The target is a transposase sequence from Morganellaceae, possibly a single domain of the full protein. The site occupied by the starting nanobody lies along a helix near the target's C-terminus, where hydrophobic and charged side chains sit close together.

Target sequence: MVITEAANSEIIIASFITERRKHHRCVDAALLATPVRASSVGVLFRKTTITGKANHMMRAYKIICKEADRDR

Starting nanobody: QVQLQESGGGLVQAGGSLRLSCAASGSTAGISIMGWYRQAPGKEREFVAAIFRGGILNYRDSVKGRFTISRDNAKNTVYLQMNSLKPEDTAVYYCAADENLDDDDFDYWGQGTQVTVSS

Backbone model:
Amino acid sequence: MVITEAANSEIIIASFITERRKHHRCVDAALLATPVRASSVGVLFRKTTITGKANHMMRAYKIICKEADRDR
Amino acid sequence: QVQLQESGGGLVQAGGSLRLSCAASGSTAGISIMGWYRQAPGKEREFVAAIFRGGILNYRDSVKGRFTISRDNAKNTVYLQMNSLKPEDTAVYYCAADENLDDDDFDYWGQGTQVTVSS
């Protein structure tokens, strides 16, 4: 299960290792498309915090929504 | 063509609550995100909250915990429940809707509804 919590100063993506592929896909999509920063901690339960300027964070939010929705 | 109609604005004392509504009409099937922006006199328009059709929420930091965005998919309507209002929340609140997930803009905008929080 991928848990996404967003605010205009940070986006938090958290998941258990069984959702690792989706977790990385969401983070990578944001990093590829926007000049935001990502920091990850954890192995079995991973938490990635994404930060950046406000306009970049809105774009990152949209991209993460799109990637998270790809599997239904 | 999408039209957005806001309602629920008004005058309220600090600490009070208001609930804004935004109904979308027209060609709404392509709308992915609905949300709220606000603009106070002499300030730039700023993001308040958004909700993705899949349920992922986004809030401005200063309203998180006080404001709640929700949507009624059957009515193509989003709501903004604003609690613990402060004079700093005084602004014209605009409903916005977006089809294009490839940019940081919104495609459609409402006319705005005034929210005034007195001290």

All structures and effects on binding described here are a model's predictions, plausible but unmeasured. Residues are numbered sequentially along each chain, without an antibody numbering scheme. At the outset, the nanobody's CDR2 covers target Y61, C65 and D69, while its acidic CDR3 faces target M58, K62 and K66. Each trial makes one or two swaps in the working design, the highest-ranked nanobody so far, and is judged against it.

Trial 1 combines N100W and L101E in CDR3 and gives a large predicted loss. Binder N100 has a backbone hydrogen bond with target K62, and L101 rests against target K62 and K66. The variant cannot be placed reliably, so its contacts are unknown; either the added bulk or the loss of leucine's nonpolar surface could be responsible.

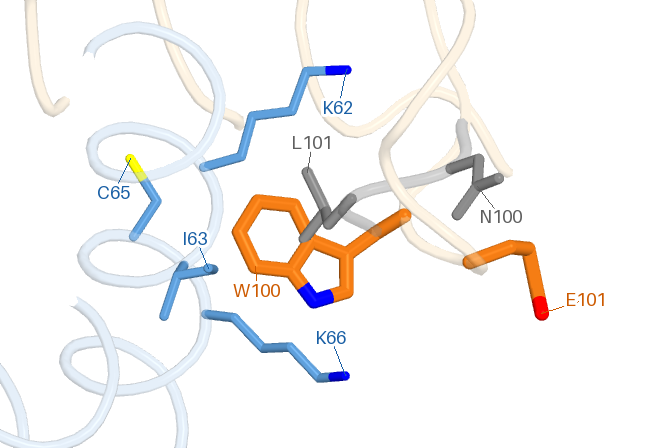
N100W and L101E are overlaid on the earlier pose near target K62 and K66, with old side chains in gray, new ones in orange and target residues in blue. The close-ups each come from a single predicted structure, whose polar contacts are dashed; the text follows the consensus of the predictions, so the two can differ.

Trial 2, N58V in CDR2, ranks far lower. The asparagine lies against target Y61, whereas the valine variant has no dependable binding mode. Valine branches close to the backbone and may fit poorly beside the ring.

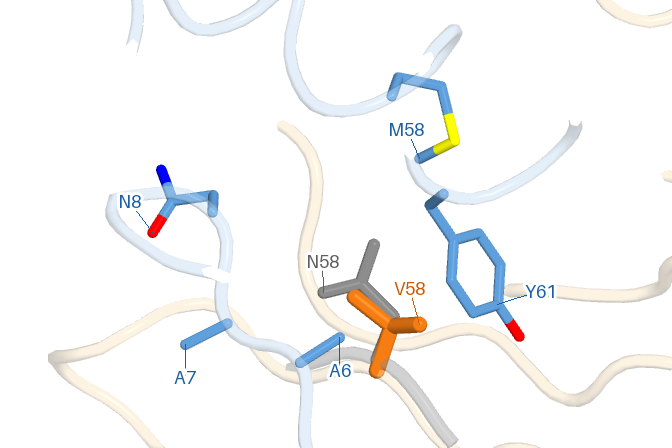
N58V is overlaid on the earlier pose near target N8, M58 and Y61.

Trial 3 pairs N100M with D102T, and predicted binding is much weaker. Threonine cannot keep the salt bridge from binder D102 to target K66. That is a plausible cost, but with the complex uncertain, it cannot be separated from the effect of methionine.

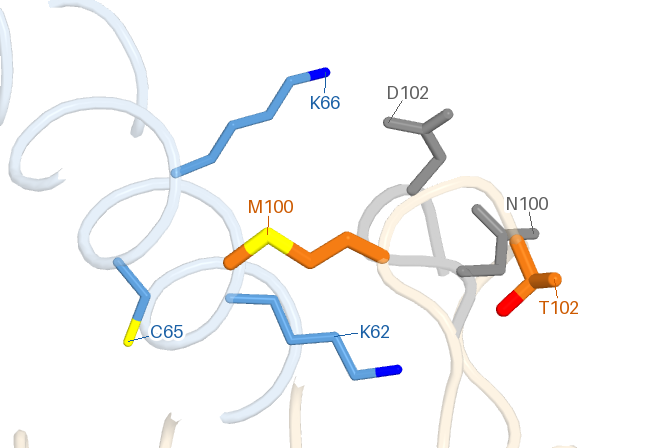
N100M and D102T are superimposed on the earlier pose beside target K62, C65 and K66.

In trial 4, L101W and D104E are predicted to destabilize the complex severely. Binder L101 originally leans on target K62 and K66, and D104 on target M58. Both replacements are larger and might crowd CDR3 against the helix, although no trustworthy structure shows this.

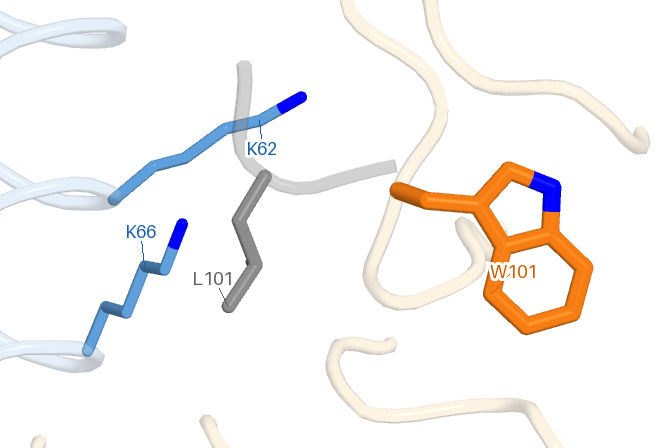
L101W is overlaid on the earlier pose beside target K62 and K66.

Trial 5 places I33H in CDR1 and ranks far lower, leaving the starting nanobody as the working design. Isoleucine nestles against target Y61 and K62. The variant's position is unresolved, but a polar imidazole may be a poor match for the tyrosine ring and the lysine's hydrocarbon stem.

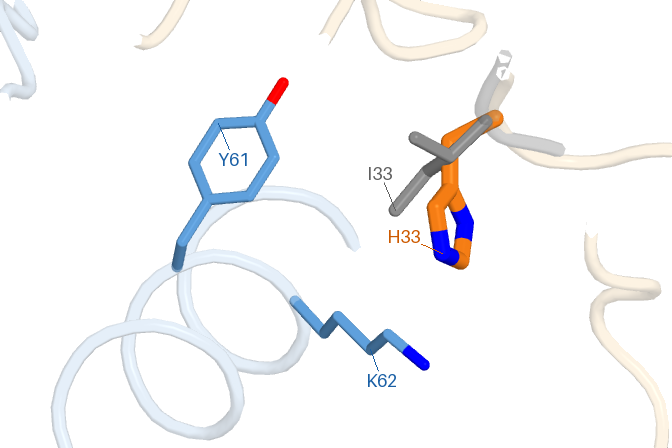
I33H is superimposed on the earlier pose next to target Y61 and K62.

Trial 6 combines N58L and D102E for a predicted gain, and both are carried forward. Where asparagine met only target Y61, leucine also reaches I11, M57 and M58. The longer glutamate keeps the salt bridge to target K66 and now lies against that residue as well. Binder L57 and Y59 gain contact with I12, on a strand near the target's N-terminus, although framework D61 approaches the like charge of target E10. The broader interface may explain the gain, but neither swap can be credited alone.

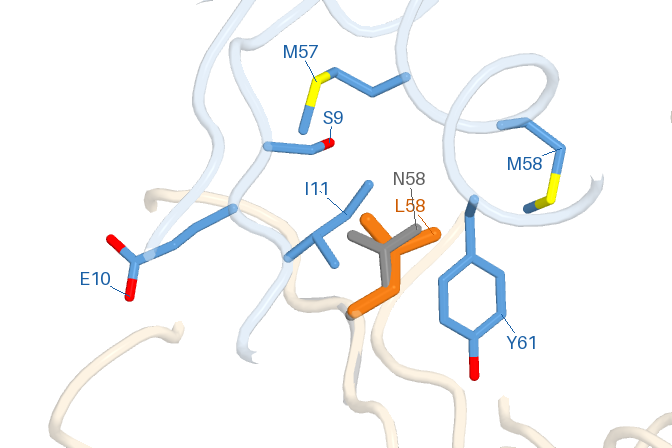
N58L is shown among target I11, M57, M58 and Y61, with the old binder overlaid on the new pose.

Trial 7 introduces N100Q and the reversal E102D, which together are predicted to impair binding greatly. Glutamine only grazes target K62, losing the backbone hydrogen bond, while aspartate retains the bridge to target K66 without glutamate's packing. Contacts shift elsewhere too, with binder F52 leaving target A68 and binder I56 leaving target I13. Even conservative swaps in CDR3 appear able to disturb a neighboring loop.

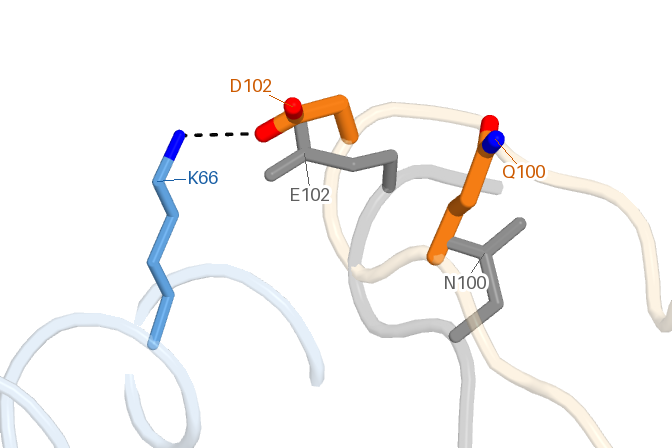
N100Q and E102D are shown with target K66.

Trial 8, A50I with L57M in CDR2, brings a large predicted loss. The small binder A50 sits against target Y61, and L57 holds target I12 through packing and a main-chain hydrogen bond. No reliable arrangement emerges for the variant. Isoleucine may overfill the space beside the tyrosine, or flexible methionine may support the strand less well.

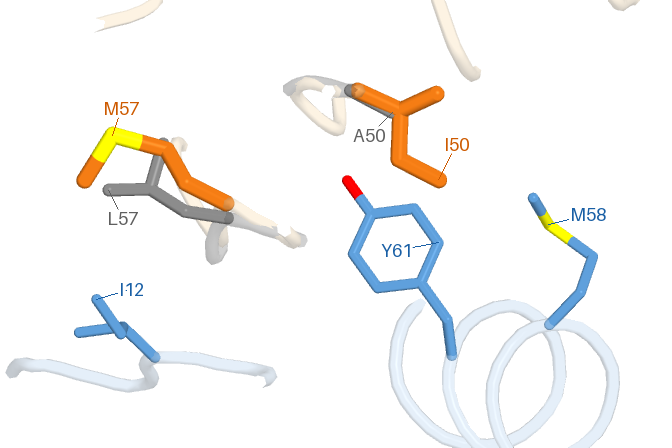
A50I and L57M are overlaid on the earlier pose near target I12, M58 and Y61.

With R53H and L57V in trial 9, predicted binding is weaker. Histidine trades arginine's salt bridge to target D69 for a hydrogen bond and packing with target R72. Valine merely brushes the strand and loses the main-chain bond to target I12, from which binder Y59 also withdraws. Either the lost charge pair or the loosened strand could account for the result.

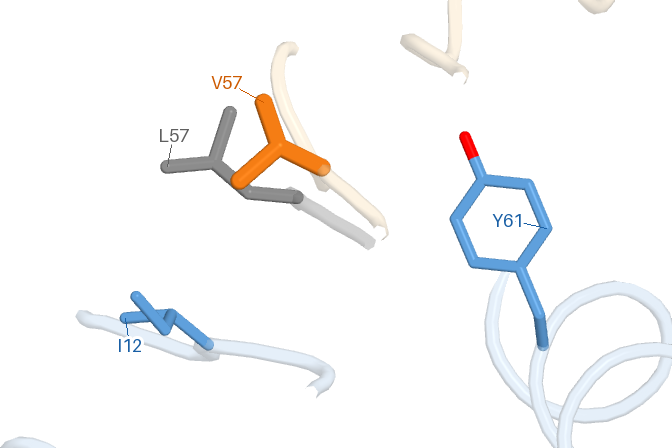
L57V is shown beside target I12 and Y61.

Trial 10 makes the swaps F52H and D103T, which are predicted to stabilize the complex and enter the working design. Histidine preserves phenylalanine's packing against target C65 and D69, gives up A68, and adds a hydrogen bond to D69, as does binder S32. Threonine keeps the backbone bond to target K62 but not the salt bridge, and binder N100 loses its own bond to that lysine. A compact polar ring plausibly suits the acidic end of the site, though its contribution is not isolated.

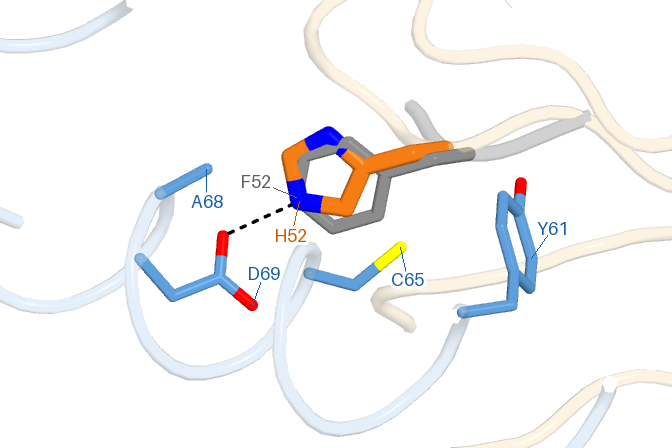
F52H is shown with target Y61, C65, A68 and D69.

Trial 11 applies the reversal L58N alone; it ranks higher and is retained. Asparagine gives up leucine's contact with target M58, but still touches I11 and Y61 and forms a hydrogen bond to target S9. Binder A50 also gains a backbone bond to target Y61. With the strand now engaged, the amide has a polar partner it lacked at the start, which suggests that a side chain's value depends on how the surrounding interface is seated.

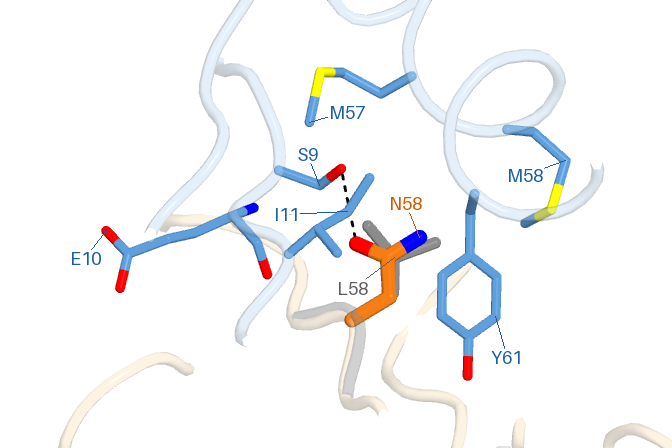
L58N is shown among target S9, I11, M58 and Y61.

Trial 12 joins I33R to L57I and yields a predicted loss. Arginine stays against target Y61 and C65 but leaves K62, whose salt bridge passes from binder D98 to D104. Isoleucine at 57 keeps the main-chain bond to target I12 without leucine's packing. A positive charge near the lysine may be unwelcome, and the thinner strand contact may also matter.

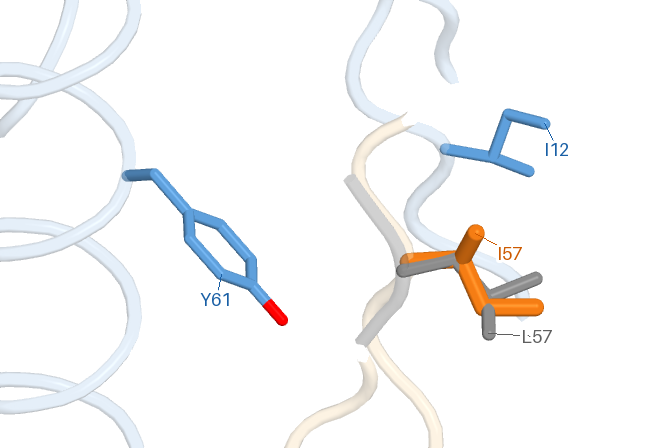
L57I is shown next to target I12 and Y61.

In trial 13, I56F and T103Y are predicted to impair binding. Phenylalanine still meets target I13 and I64, but its packing shifts from Y61 to A68, and binder A50 and I51 lose their backbone bonds to target Y61. Tyrosine at 103 keeps the backbone bond to target K62. The pattern suggests that a ring at 56 displaces CDR2, without excluding a cost at 103.

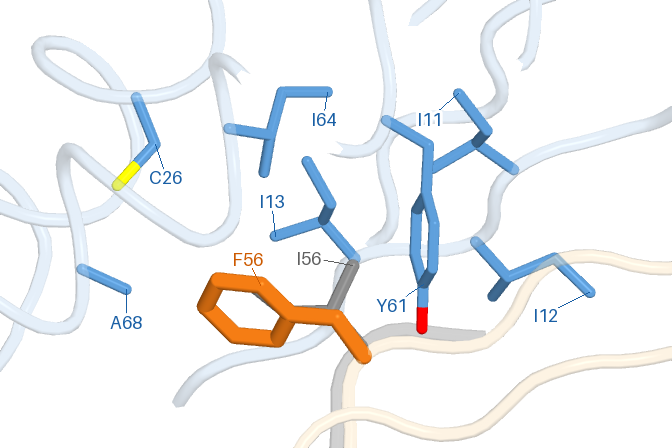
I56F is shown among target I13, Y61, I64 and A68.

Trial 14, D105N with F106W, leaves the ranking essentially unchanged, and neither swap is kept. Position 105 bonds to target K62 through its backbone, which asparagine does as well, and tryptophan covers target M58 and K62 as phenylalanine did. These preserved roles fit the outcome, although binder A50 and H52 lose hydrogen bonds to the helix.

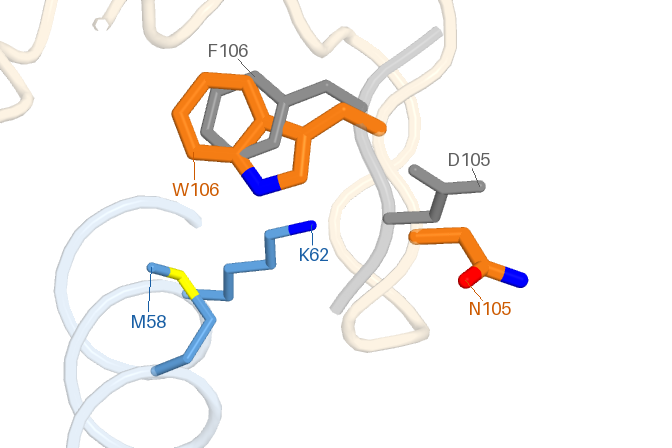
D105N and F106W are shown beside target M58 and K62.

Trial 15 combines Y59I and D98Q, with about the same predicted binding, so the working design stands. Isoleucine maintains the main-chain bond to target E10 but loses tyrosine's contact with I12. Glutamine replaces the salt bridge to target K62 with a hydrogen bond and packing. Binder D104 and F106 also lose their packing against the helix, and the contacts do not explain why this costs so little.

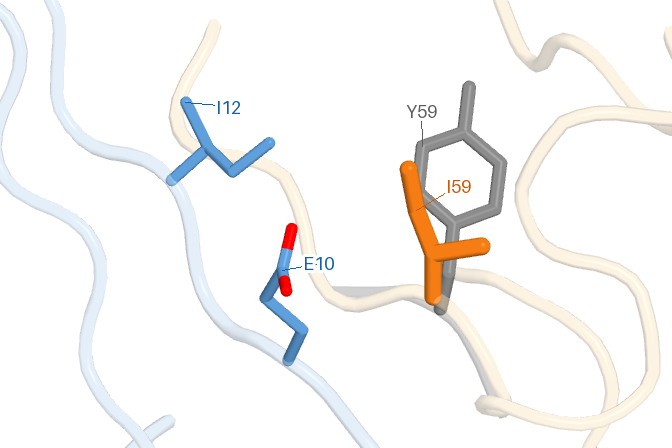
Y59I is shown with target E10 and I12.

Trial 16, E102W, ranks about level and is not adopted. The salt bridge to target K66 gives way to packing between the indole and the lysine. A broad ring against the lysine's long side chain may roughly compensate for the missing charge pair.

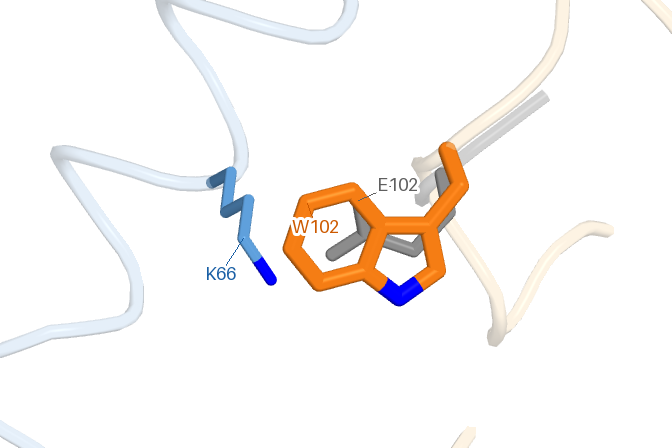
E102W is shown beside target K66.

Trial 17 tests H52Y, and predicted binding is far weaker. Tyrosine still hydrogen-bonds to target D69 and additionally touches A68, but it lacks histidine's bond to the backbone of target C65. Binder A50 also loses its bond to target Y61. The longer side chain probably cannot reproduce histidine's geometry against the helix.

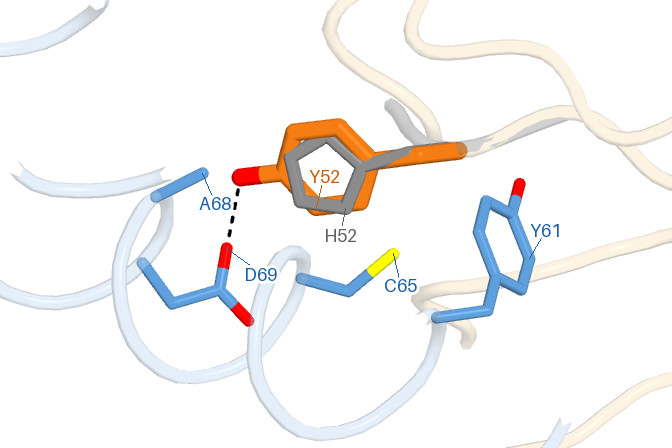
H52Y is shown among target Y61, C65, A68 and D69.

Trial 18 pairs S32H with L101Y and ranks lower. Tyrosine extends leucine's contacts with target C65 and K66 to K62 and D69, and hydrogen-bonds to D69 and the C65 backbone. Meanwhile, histidine at 32 loses serine's bond to target D69, and binder H52 loses its bond to C65. The tyrosine may be competing for partners that were already well served, so its added contacts need not amount to a better interface.

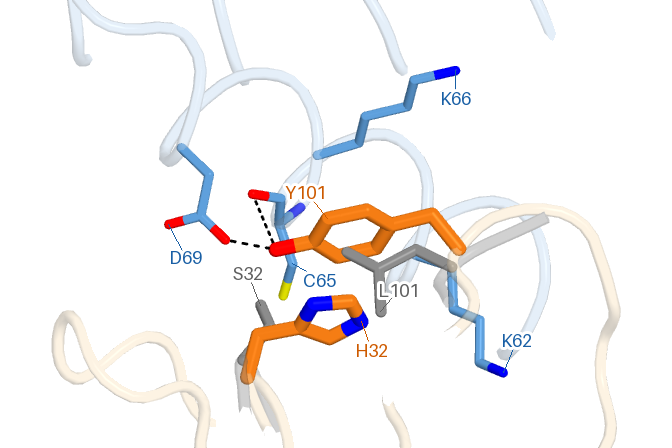
S32H and L101Y are shown with target K62, C65, K66 and D69.

In trial 19, H52V is predicted to destabilize the complex greatly. Valine can supply neither histidine's flat ring nor its side-chain hydrogen bonds to target C65 and D69. The variant has no well-defined placement, consistent with a need for both shape and polarity here.

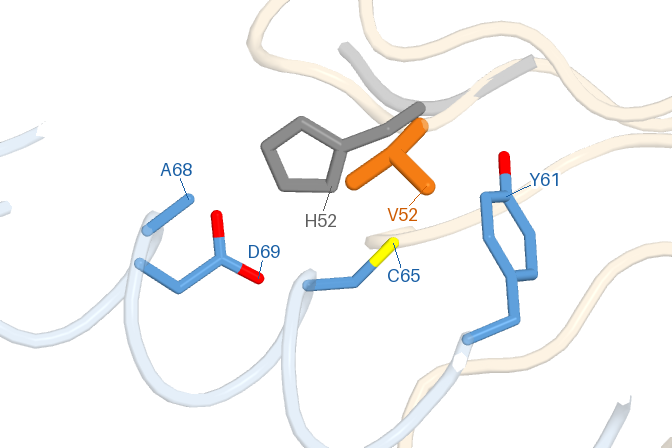
H52V is overlaid on the earlier pose near target Y61, C65, A68 and D69.

The best design overall is that of trial 11, which ranks far higher than the start and has a confidently predicted interface. It carries F52H, D102E and D103T, with position 58 restored to asparagine.

Final nanobody: QVQLQESGGGLVQAGGSLRLSCAASGSTAGISIMGWYRQAPGKEREFVAAIHRGGILNYRDSVKGRFTISRDNAKNTVYLQMNSLKPEDTAVYYCAADENLETDDFDYWGQGTQVTVSS

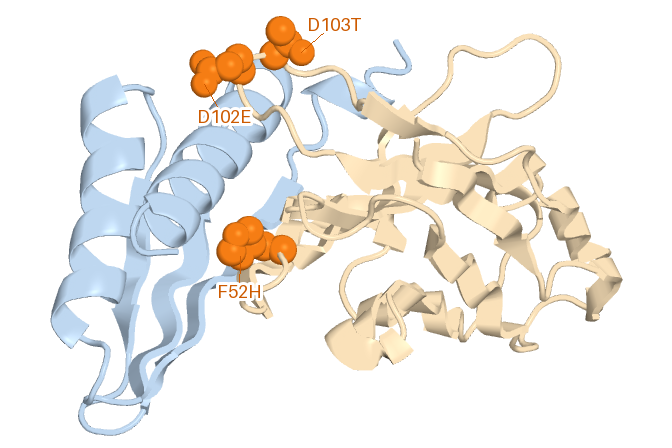
The final complex has the target in pale blue and the binder in pale orange, with side chains that differ from the start as orange spheres.

The predictions favor a binder that spans both the target's helix and its adjacent strand, chiefly through CDR2. The clearest preference is for histidine at 52, which hydrogen-bonds to target C65 and D69, with binder S32 and R53 also engaging D69. Around target Y61, the favored side chains are the nonpolar I33, A50 and I56. Along the strand, binder L57 and Y59 pair their backbones with target I12 and E10, and N58 offers an amide to target S9.

In CDR3, the predictions favor backbone hydrogen bonds and acidic side chains around target K62 and K66, with L101 and F106 supplying nonpolar contact. Individual charges appear negotiable, since variants with neutral residues at 98, 102 or 105 can hold their rank when contact with the lysine persists. The swaps most clearly to avoid are histidine at 33, tyrosine or valine at 52, and valine at 58, the last tested only in the starting design. Paired swaps argue more tentatively against added bulk at 50, 56 or 101, a positive charge at 33, and replacement of L57 or N100.